The surface that this antibody Fv covered had two neighbouring parts. One was a helix, where small and nonpolar side chains lay among charged ones. The other was a stretch of β-sheet, with a hydrophobic patch bordered by basic residues. Both belonged to our target, a bacterial addiction module toxin of the HicA family.

Here is the target sequence: MARLTEMTYLEVTRRLQIFGFRFYRQGKGSHELWVRDEDSVVIPVPNHRGKSIRKGTIRAIIREINVTVEEFMDSW

And here is the starting binder: VH: QVQLQESGPGLVKPSQTLSLTCSFSGFSLSDPGVGVGWIRQPSGKGLEWLAHIDWDDDKFYNPSLKSRLTISKDTSKNQVSLKITSVTAADTAVYFCAHINLLKHLLKYWGQGTLVTVSS VL: DIQMTQSTSSLSASVGDRVTITCRASQSTDSDVNWYQQKPGKAVKLLILYTKILQSGVPSRFSGSGSGTDYTLTISSLQQEDFATYFCQQHHDGQYTFGQGTKLEIK

The two are predicted to dock like this:
């Protein structure tokens, strides 16, 4: 059973693409805005020089895109 | 169906402490990325953010008012409280509580507001 | 620390008009500006996030634009239900700042 861990920017954005997201534009600071055109949901993703994205941020992203932790972690 | 409801004293005398409670349903402050905040609006004026408290218990205060504000939560009761000490007529306003999306930094769901008047 | 200024406090218009409401930030917000609608007796409603993205259920006559310090909300053909007060909002370092509001009134 997949368990939530810290993930890199690439690991998060690859999964977002599987769930229908595309890069929209650069946001504030190191954050990029990613959008799903189907329902116009937008997700800010930090891209901070190879640092992992914290589990709390990943959990908030998972809630916003309305999938389970298992569904998200099993994607790539 | 997210709902938020403010409750407060209606009338407060100058120099007293104003206590406000936000009761909410349809979400939990244990949910990652969720916050609850307080915003006020004096009659005919704009909106002023006062404070918010996050799911992970971090607290943020408007710097111009910070010495007078205390925010707290009771997650099991789905409540957030705000206290404002040493009130004056300038604190007369409609007070709103709101759900905050901390990932996107927006206030998605608002209560109807409660009027608080500071008068001798 | 970032102030948001809506220099027009009220604006008169007729149904069918194109209306533009302006918001200026004291420093760049990197297009991280949201717009809200307030009507008496009703909960404040989010309209637009990240300058341009319409919240679900918001009519397509609403649009947003801007960059740097200057942002606008446009209503392409004003409807009776659009008479309200409109606020811009930004976030910086855990702090939220709203513009003073622009009240849109019937001419």
């Amino acid at each position: 059973m997949a368990r939530l861990t810290e993930m890199t920017y690439l690991e998060v954005t690859r999964r977002l693409q599987i769930f229908g997201f595309r890069f929209y534009r650069q946001g504030k600071g190191s954050h990029e805005l990613w959008v799903r055109d189907e329902d116009s949901v937008v997700i800010p993703v930090p891209n901070h020089r190879g640092k992992s994205i914290r589990k709390g941020t990943i959990r908030a992203i998972i809630r916003e895109i309305n999938v389970t932790v298992e569904e998200f972690m099993d994607s790539w | 169906q997210v709902q938020l409801q403010e409750s407060g004293p209606g009338l407060v005398k100058p120099s007293q402490t104003l206590s406000l409670t936000c009761s909410f349903s349809g979400f939990s402050l244990s949910d990652p990325g969720v916050g609850v905040g307080w915003i006020r609006q004096p009659s005919g004026k704009g909106l002023e953010w006062l404070a918010h408290i996050d799911w992970d218990d971090d607290k943020f205060y408007n710097p111009s008012l910070k010495s007078r504000l205390t925010i707290s939560k009771d997650t099991s009761k789905n409540q957030v409280s705000l206290k404002i000490t040493s009130v004056t007529a300038a604190d007369t306003a409609v007070y709103f509580c709101a759900h905050i999306n901390l990932l996107k930094h927006l206030l998605k769901y608002w209560g109807q507001g409660t009027l608080v008047t500071v008068s001798s | 620390d970032i102030q948001m200024t809506q220099s027009t406090s009220s604006l008169s218009a007729s149904v069918g008009d194109r209306v533009t409401i302006t918001c200026r930030a004291s420093q760049s917000t990197d297009s991280d500006v949201n717009w809200y609608q307030q009507k008496p007796g009703k909960a404040v409603k989010l309209l637009i996030l990240y300058t341009k993205i319409l919240q679900s259920g918001v009519p397509s006559r609403f649009s947003g634009s801007g960059s740097g310090t200057d942002y606008t909300l446009t209503i392409s053909s004003l409807q009776q239900e659009d008479f309200a007060t409109y606020f811009c909002q930004q976030h910086h370092d855990g702090q939220y700042t709203f513009g003073q509001g622009t009240k849109l009134e019937i001419k």

Every structure and every change in binding that follows was computed, and none was measured. Binder residues carry H: for the heavy chain or L: for the light chain, target residues have no prefix, and numbering is sequential along each chain.

At the start, the heavy chain faced the helix around Arg59, Ala60, Arg63 and Glu64, while the light chain covered the strands around Tyr24, Arg25, Lys28 and Val42. Each design made one substitution in the best binder so far, which I'll call the template.

## Design 1: L:Tyr50Ile

The L:Tyr50Ile variant, modelled with the target, appeared to be a far weaker binder than the start. In CDR-L2, the tyrosine had rested against Leu33 and Val42 on the sheet. With isoleucine, the binder could not be placed reliably, so we have no new contacts to inspect. Perhaps a short, branched side chain could not cover the patch as the ring had.

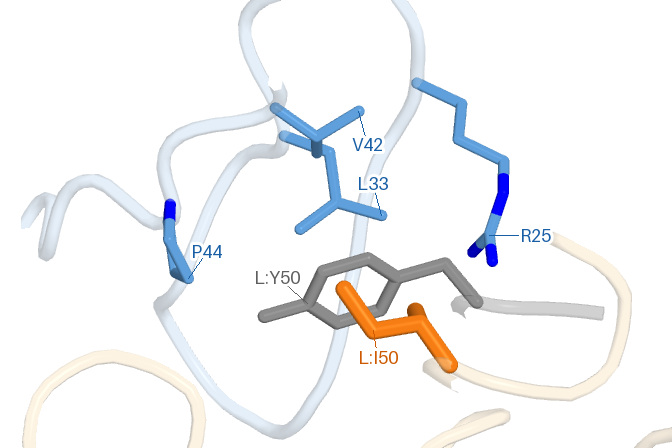
L:Tyr50Ile, with the old side chain in gray, the new one in orange, and target residues Arg25, Leu33, Val42 and Pro44 in blue. The close-ups each come from a single predicted structure, whose polar contacts are dashed; the text goes by what most predictions agree on, which may be fewer bonds.

## Design 2: H:Leu103Ile

H:Leu103Ile, in CDR-H3, was predicted to reduce affinity relative to the template. Leucine had nestled among Pro44, Ala60, Ile61 and Glu64. Isoleucine kept only Pro44 and Ala60, and neighbouring H:Lys104 stopped packing against Glu64. Since the two side chains are isomers, shape was the likely issue: branching closer to the backbone seemed to shorten the reach along the helix.

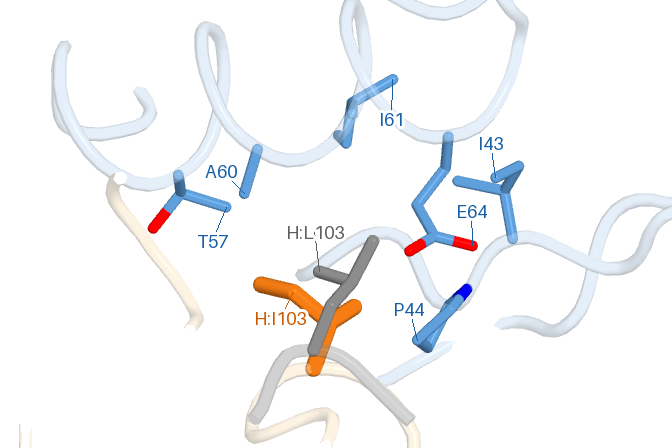
H:Leu103Ile, shown with target residues including Pro44, Ala60, Ile61 and Glu64.

## Design 3: L:Asp32Glu

The L:Asp32Glu variant probably bound the target worse, according to the prediction. This CDR-L1 aspartate had only grazed Arg25 and Lys28, whereas the longer glutamate lay against Lys28 and hydrogen-bonded to its backbone. Notice that the residue gained contact while the design fared worse, so the contacts did not explain the result. The template kept its aspartate.

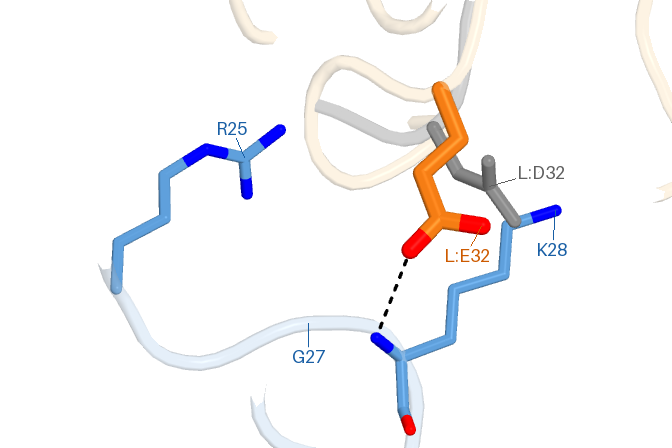
L:Asp32Glu beside target residues Arg25, Gly27 and Lys28.

## Design 4: H:Leu103Phe

Under H:Leu103Phe, the modelled interface became weaker. The ring retained leucine's partners and added Ile43. Over in CDR-H1, however, H:Asp31 lost its packing and salt bridge with Arg63, while the backbone of H:Pro32 gained a hydrogen bond to that arginine. The extra bulk may have shifted the heavy chain on the helix. Leucine, apparently a better fit than either replacement, stayed.

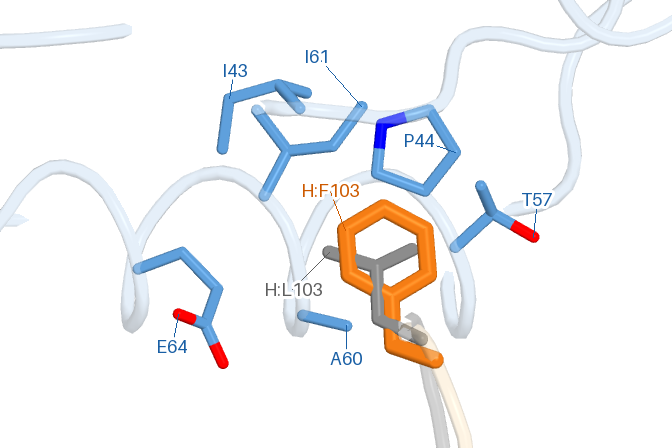
H:Leu103Phe among target residues including Ile43, Pro44, Ala60 and Ile61.

## Design 5: L:Ser31Asn

The binder bearing L:Ser31Asn was expected to hold the target better than the template did. In CDR-L1, serine had made a hydrogen bond to Arg25 through its backbone, and asparagine instead leaned against Lys28. Next door, L:Asp30 traded its backbone bond to Arg25 for a hydrogen bond to the backbone of Gly29. A larger polar side chain may have seated this loop more comfortably. This design became the template.

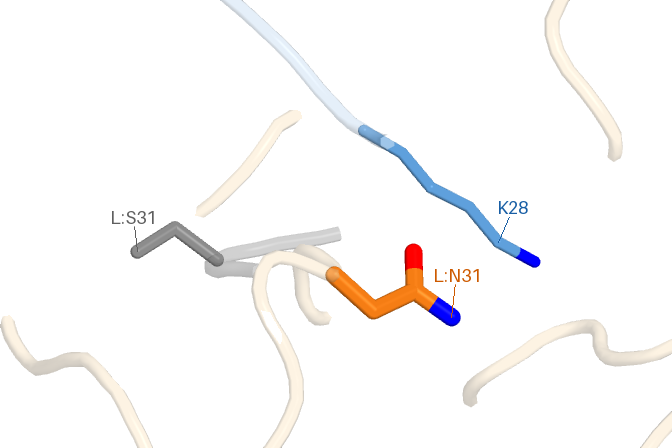
L:Ser31Asn beside target Lys28, with the old binder laid onto the new pose.

## Design 6: H:Lys108Arg

Modelled in complex with the target, the H:Lys108Arg variant seemed about as good a binder as the template. This CDR-H3 lysine had made no lasting contact with the target. Arginine formed a salt bridge with Glu64, while L:Asp30 lost its bond to Gly29. The changes may have cancelled, or Glu64, already paired with H:Lys104, may have had little more to offer. The substitution was not kept.

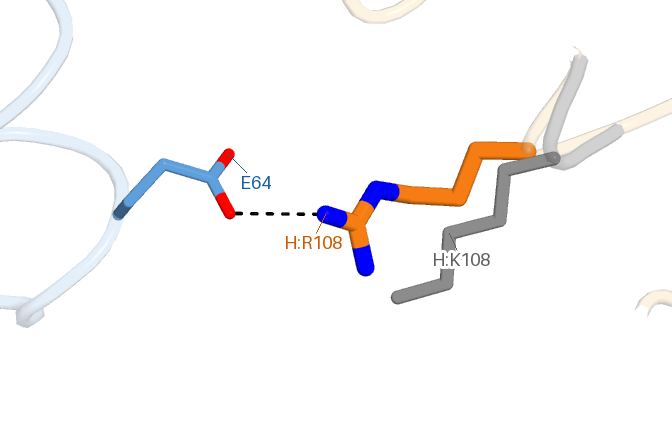
H:Lys108Arg and target Glu64.

## Design 7: H:Lys104Arg

H:Lys104Arg was predicted to reduce affinity sharply compared with the template. From CDR-H3, lysine had linked the two parts of the site, touching Val42 and hydrogen-bonding to its backbone while forming a salt bridge with Glu64. Arginine still engaged Glu64 but let go of Val42, as did L:Leu49. Positive charge alone was evidently insufficient, and the broad guanidinium group may not have fitted where lysine's compact amine had.

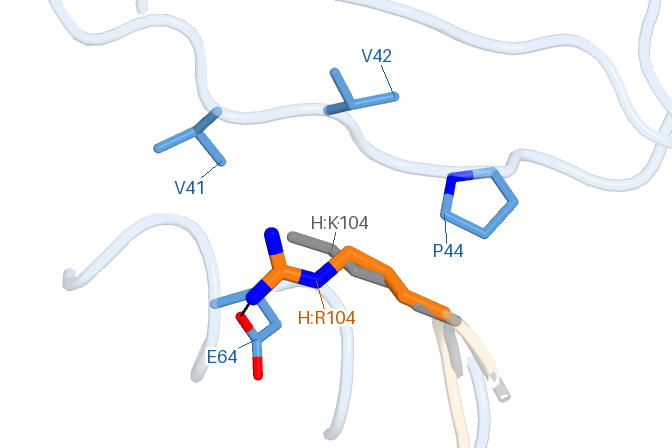
H:Lys104Arg with target residues Val41, Val42, Pro44 and Glu64.

## Design 8: L:Tyr50His

The L:Tyr50His variant was computed to bind far worse. In the current template, tyrosine covered Leu33 and Val42, and its backbone hydrogen-bonded to Arg25. Histidine gave no trustworthy arrangement of the complex. We can only infer that a smaller, more polar ring was a poor match for this hydrophobic patch.

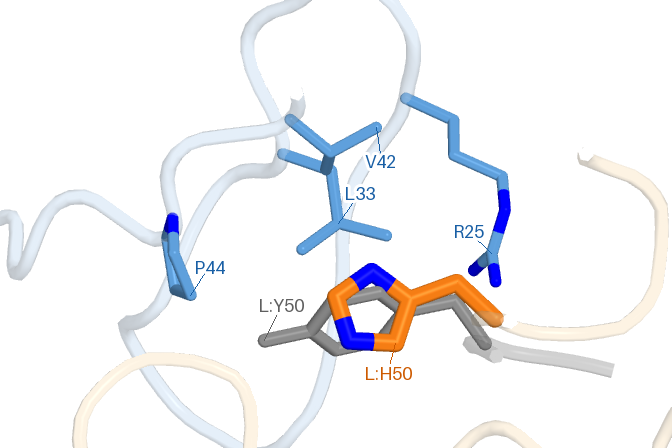
L:Tyr50His with target residues Arg25, Leu33, Val42 and Pro44.

## Design 9: H:Pro32Asp

With H:Pro32Asp, the predicted interface grew stronger. The CDR-H1 proline had simply rested against Arg59. Aspartate kept that contact, added a salt bridge to the same arginine, touched Gly56 and hydrogen-bonded through its backbone to Arg63. Although H:Asp31 lost its salt bridge with Arg63, an acid on a less constrained backbone plausibly suited this basic stretch of helix. The substitution joined L:Ser31Asn in the template.

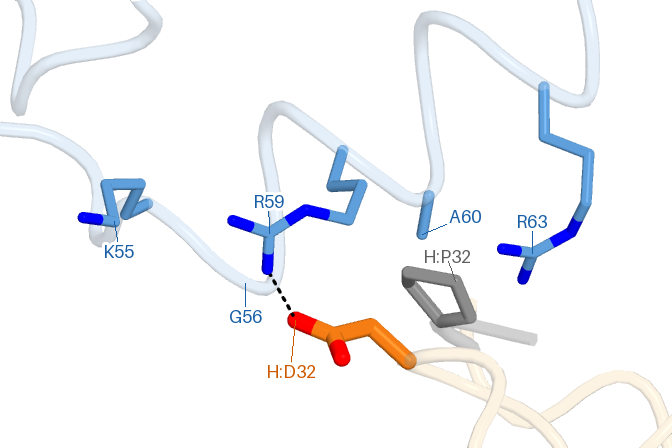
H:Pro32Asp beside target residues including Gly56, Arg59 and Arg63.

## Design 10: L:Asn31Glu

The binder carrying L:Asn31Glu was expected to stick about as well as the template. By now, asparagine both touched Lys28 and hydrogen-bonded to it. Glutamate turned to Arg25, with packing, a salt bridge and a backbone hydrogen bond. The backbones of L:Asp30 and L:His91 gained bonds to Arg25 and Lys28, respectively, but L:Asp32 lost the salt bridge to Arg25 that it had in the template. It looked like an even exchange, and asparagine stayed.

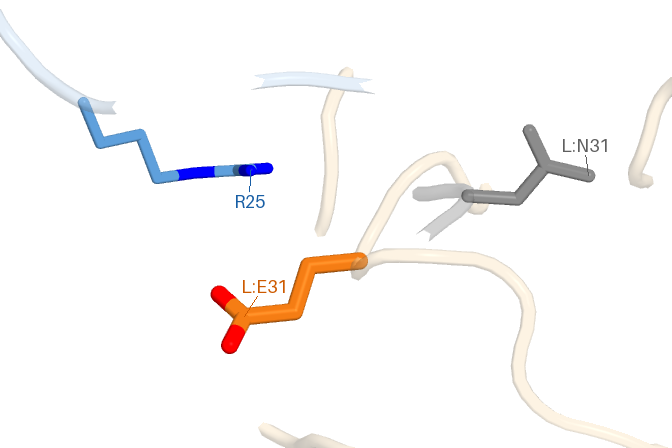
L:Asn31Glu beside target Arg25, with the old binder laid onto the new pose.

## Design 11: H:Lys104Ile

The H:Lys104Ile variant, modelled on the target, looked like a much weaker binder. Isoleucine touched Pro44 but could supply neither lysine's hydrogen bond to the Val42 backbone nor its salt bridge with Glu64. H:Asp32 also left Gly56, and L:Tyr50 lost its backbone bond to Arg25. Both replacements for this lysine had given up the Val42 bond, which suggested that it mattered.

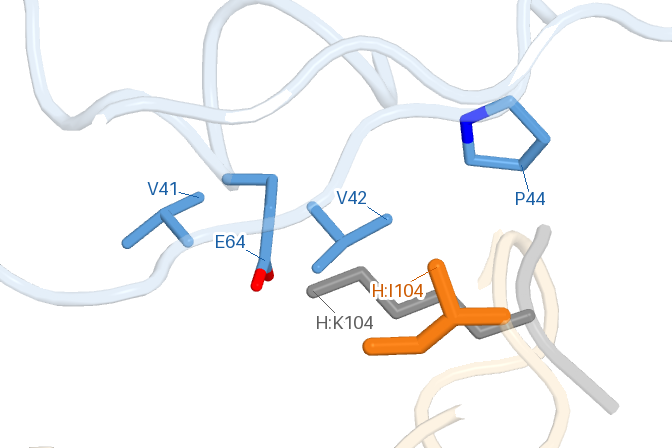
H:Lys104Ile with target residues Val41, Val42, Pro44 and Glu64.

## Design 12: L:Leu49Phe

L:Leu49Phe was predicted to lower affinity greatly relative to the template. Although a framework residue, this leucine had sat directly against Val42. Phenylalanine found no stable contact with the target, and the heavy chain lost packing too, between H:Asp32 and Gly56 and between H:Lys104 and Glu64. A ring too bulky for the space may have disturbed the seating of both chains.

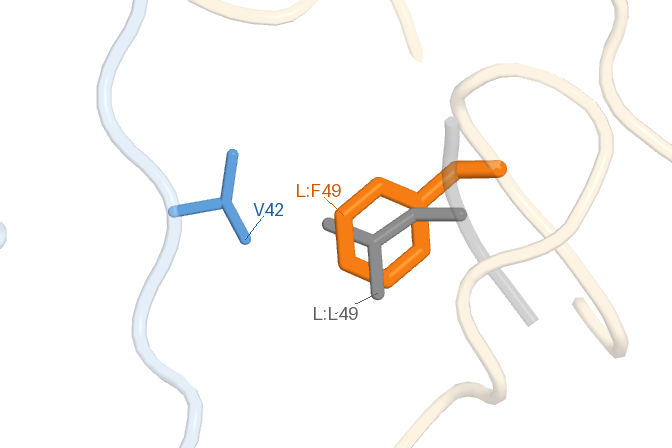
L:Leu49Phe and target Val42.

## Design 13: L:Ile53Tyr

The L:Ile53Tyr variant probably bound far worse, as modelled. In CDR-L2, isoleucine had lain against Tyr24 and Val42. Tyrosine kept both and reached Val35, and L:Lys52 gained a hydrogen bond to Tyr24. Yet L:Leu49 came away from Val42, and L:Tyr50 lost its backbone bond to Arg25. The larger side chain seemed to make its contacts at its neighbours' expense, and isoleucine was retained.

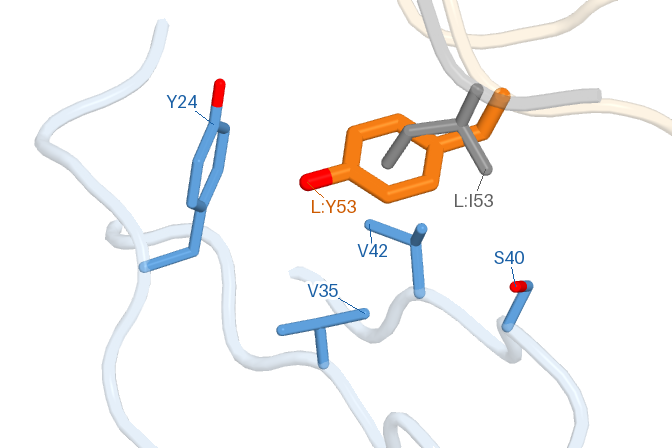
L:Ile53Tyr among target residues Tyr24, Val35, Ser40 and Val42.

## Design 14: L:Asn31Gln

Under L:Asn31Gln, the computed interface became neither clearly stronger nor weaker. Glutamine left Lys28 to lie against Arg25, hydrogen-bonding to it through both side chain and backbone. The backbone of L:His91 gained a bond to Lys28, while L:Asp32 lost its salt bridge with Arg25. Glutamate had behaved much the same way, so charge here seemed to matter little. The template was unchanged.

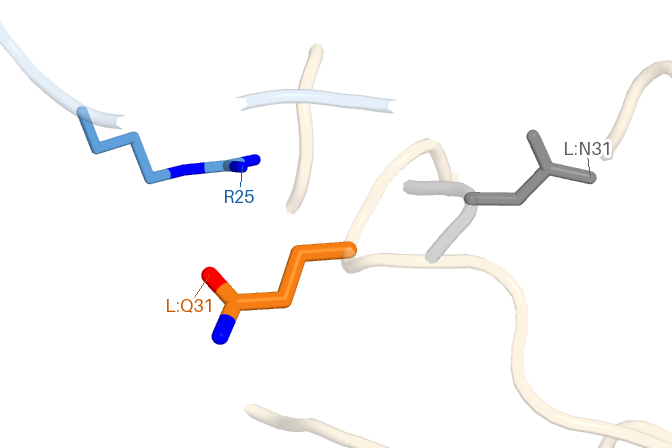
L:Asn31Gln beside target Arg25, with the old binder laid onto the new pose.

## Design 15: L:Tyr50Trp

The binder bearing L:Tyr50Trp was expected to grip the target far less well than the template. Where tyrosine had covered Leu33 and Val42, tryptophan left the binder's placement uncertain, with no dependable contacts to compare. An aliphatic side chain, a smaller ring and a larger ring had now all fared poorly, suggesting a need for tyrosine's particular size and shape.

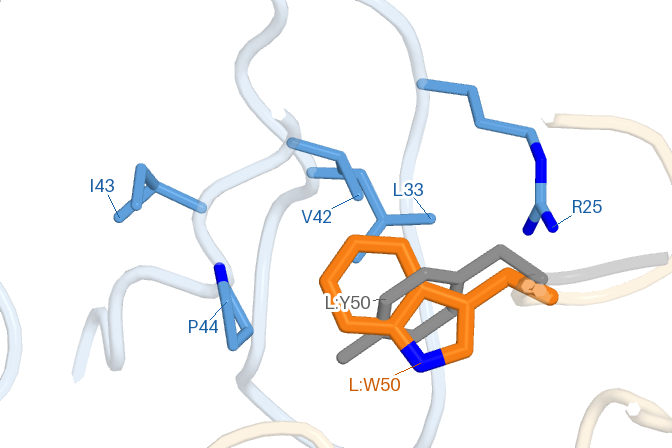
L:Tyr50Trp laid onto the earlier design's pose, with target residues including Arg25, Leu33 and Val42.

## Design 16: H:Gly33Leu

The H:Gly33Leu variant, modelled in the complex, appeared to be a stronger binder. This CDR-H1 glycine had hardly reached Ala60 and Arg63. Leucine settled against Thr57 and Ala60, while H:Asp32 gave up its packing against Arg59 but kept the salt bridge. The small side chains on this face of the helix presumably left room for a nonpolar partner. The substitution was carried forward.

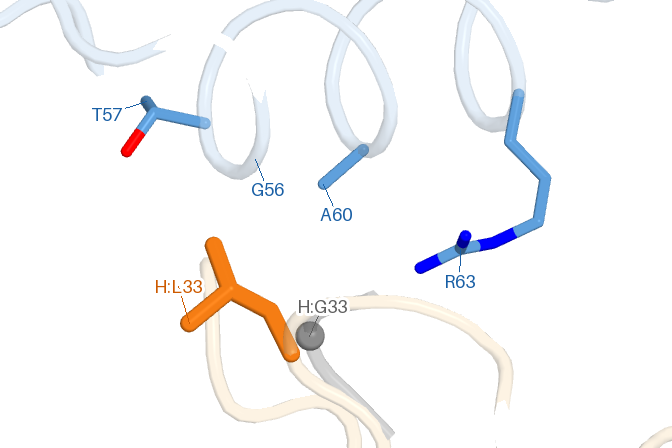
H:Gly33Leu with target residues Gly56, Thr57, Ala60 and Arg63.

## What this surface asked of a binder

The best design overall combined L:Ser31Asn, H:Pro32Asp and H:Gly33Leu. It was predicted to bind far better than the start, and its interface was modelled with confidence.

Here is its sequence: VH: QVQLQESGPGLVKPSQTLSLTCSFSGFSLSDDLVGVGWIRQPSGKGLEWLAHIDWDDDKFYNPSLKSRLTISKDTSKNQVSLKITSVTAADTAVYFCAHINLLKHLLKYWGQGTLVTVSS VL: DIQMTQSTSSLSASVGDRVTITCRASQSTDNDVNWYQQKPGKAVKLLILYTKILQSGVPSRFSGSGSGTDYTLTISSLQQEDFATYFCQQHHDGQYTFGQGTKLEIK

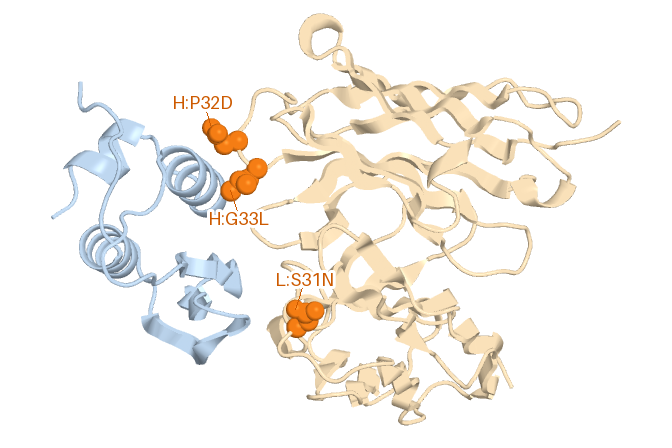
The whole final complex, with the target in pale blue, the binder in pale orange and the side chains that differ from the start as orange spheres.

On the helix, the predictions favored aspartate at H:32 to pair with Arg59, leucine at H:33 over Thr57 and Ala60, and leucine at H:103 among Pro44, Ala60 and Ile61. Between helix and sheet, they strongly favored lysine at H:104, which reached both Glu64 and the Val42 backbone.

On the sheet, they favored a closely fitted hydrophobic group of L:Leu49, L:Tyr50 and L:Ile53 around Val42. At the basic edge formed by Arg25 and Lys28, L:31 did better with asparagine than with serine and accepted glutamate or glutamine about equally, whereas L:32 preferred aspartate to glutamate.

The changes to avoid were aromatic bulk at L:49, L:53 or H:103, β-branching at H:103, and replacement of L:Tyr50 or H:Lys104, even by close chemical relatives. In all, the predictions favored preserving that central fit and matching the flanking CDR-H1 and CDR-L1 loops to the chemistry beside them.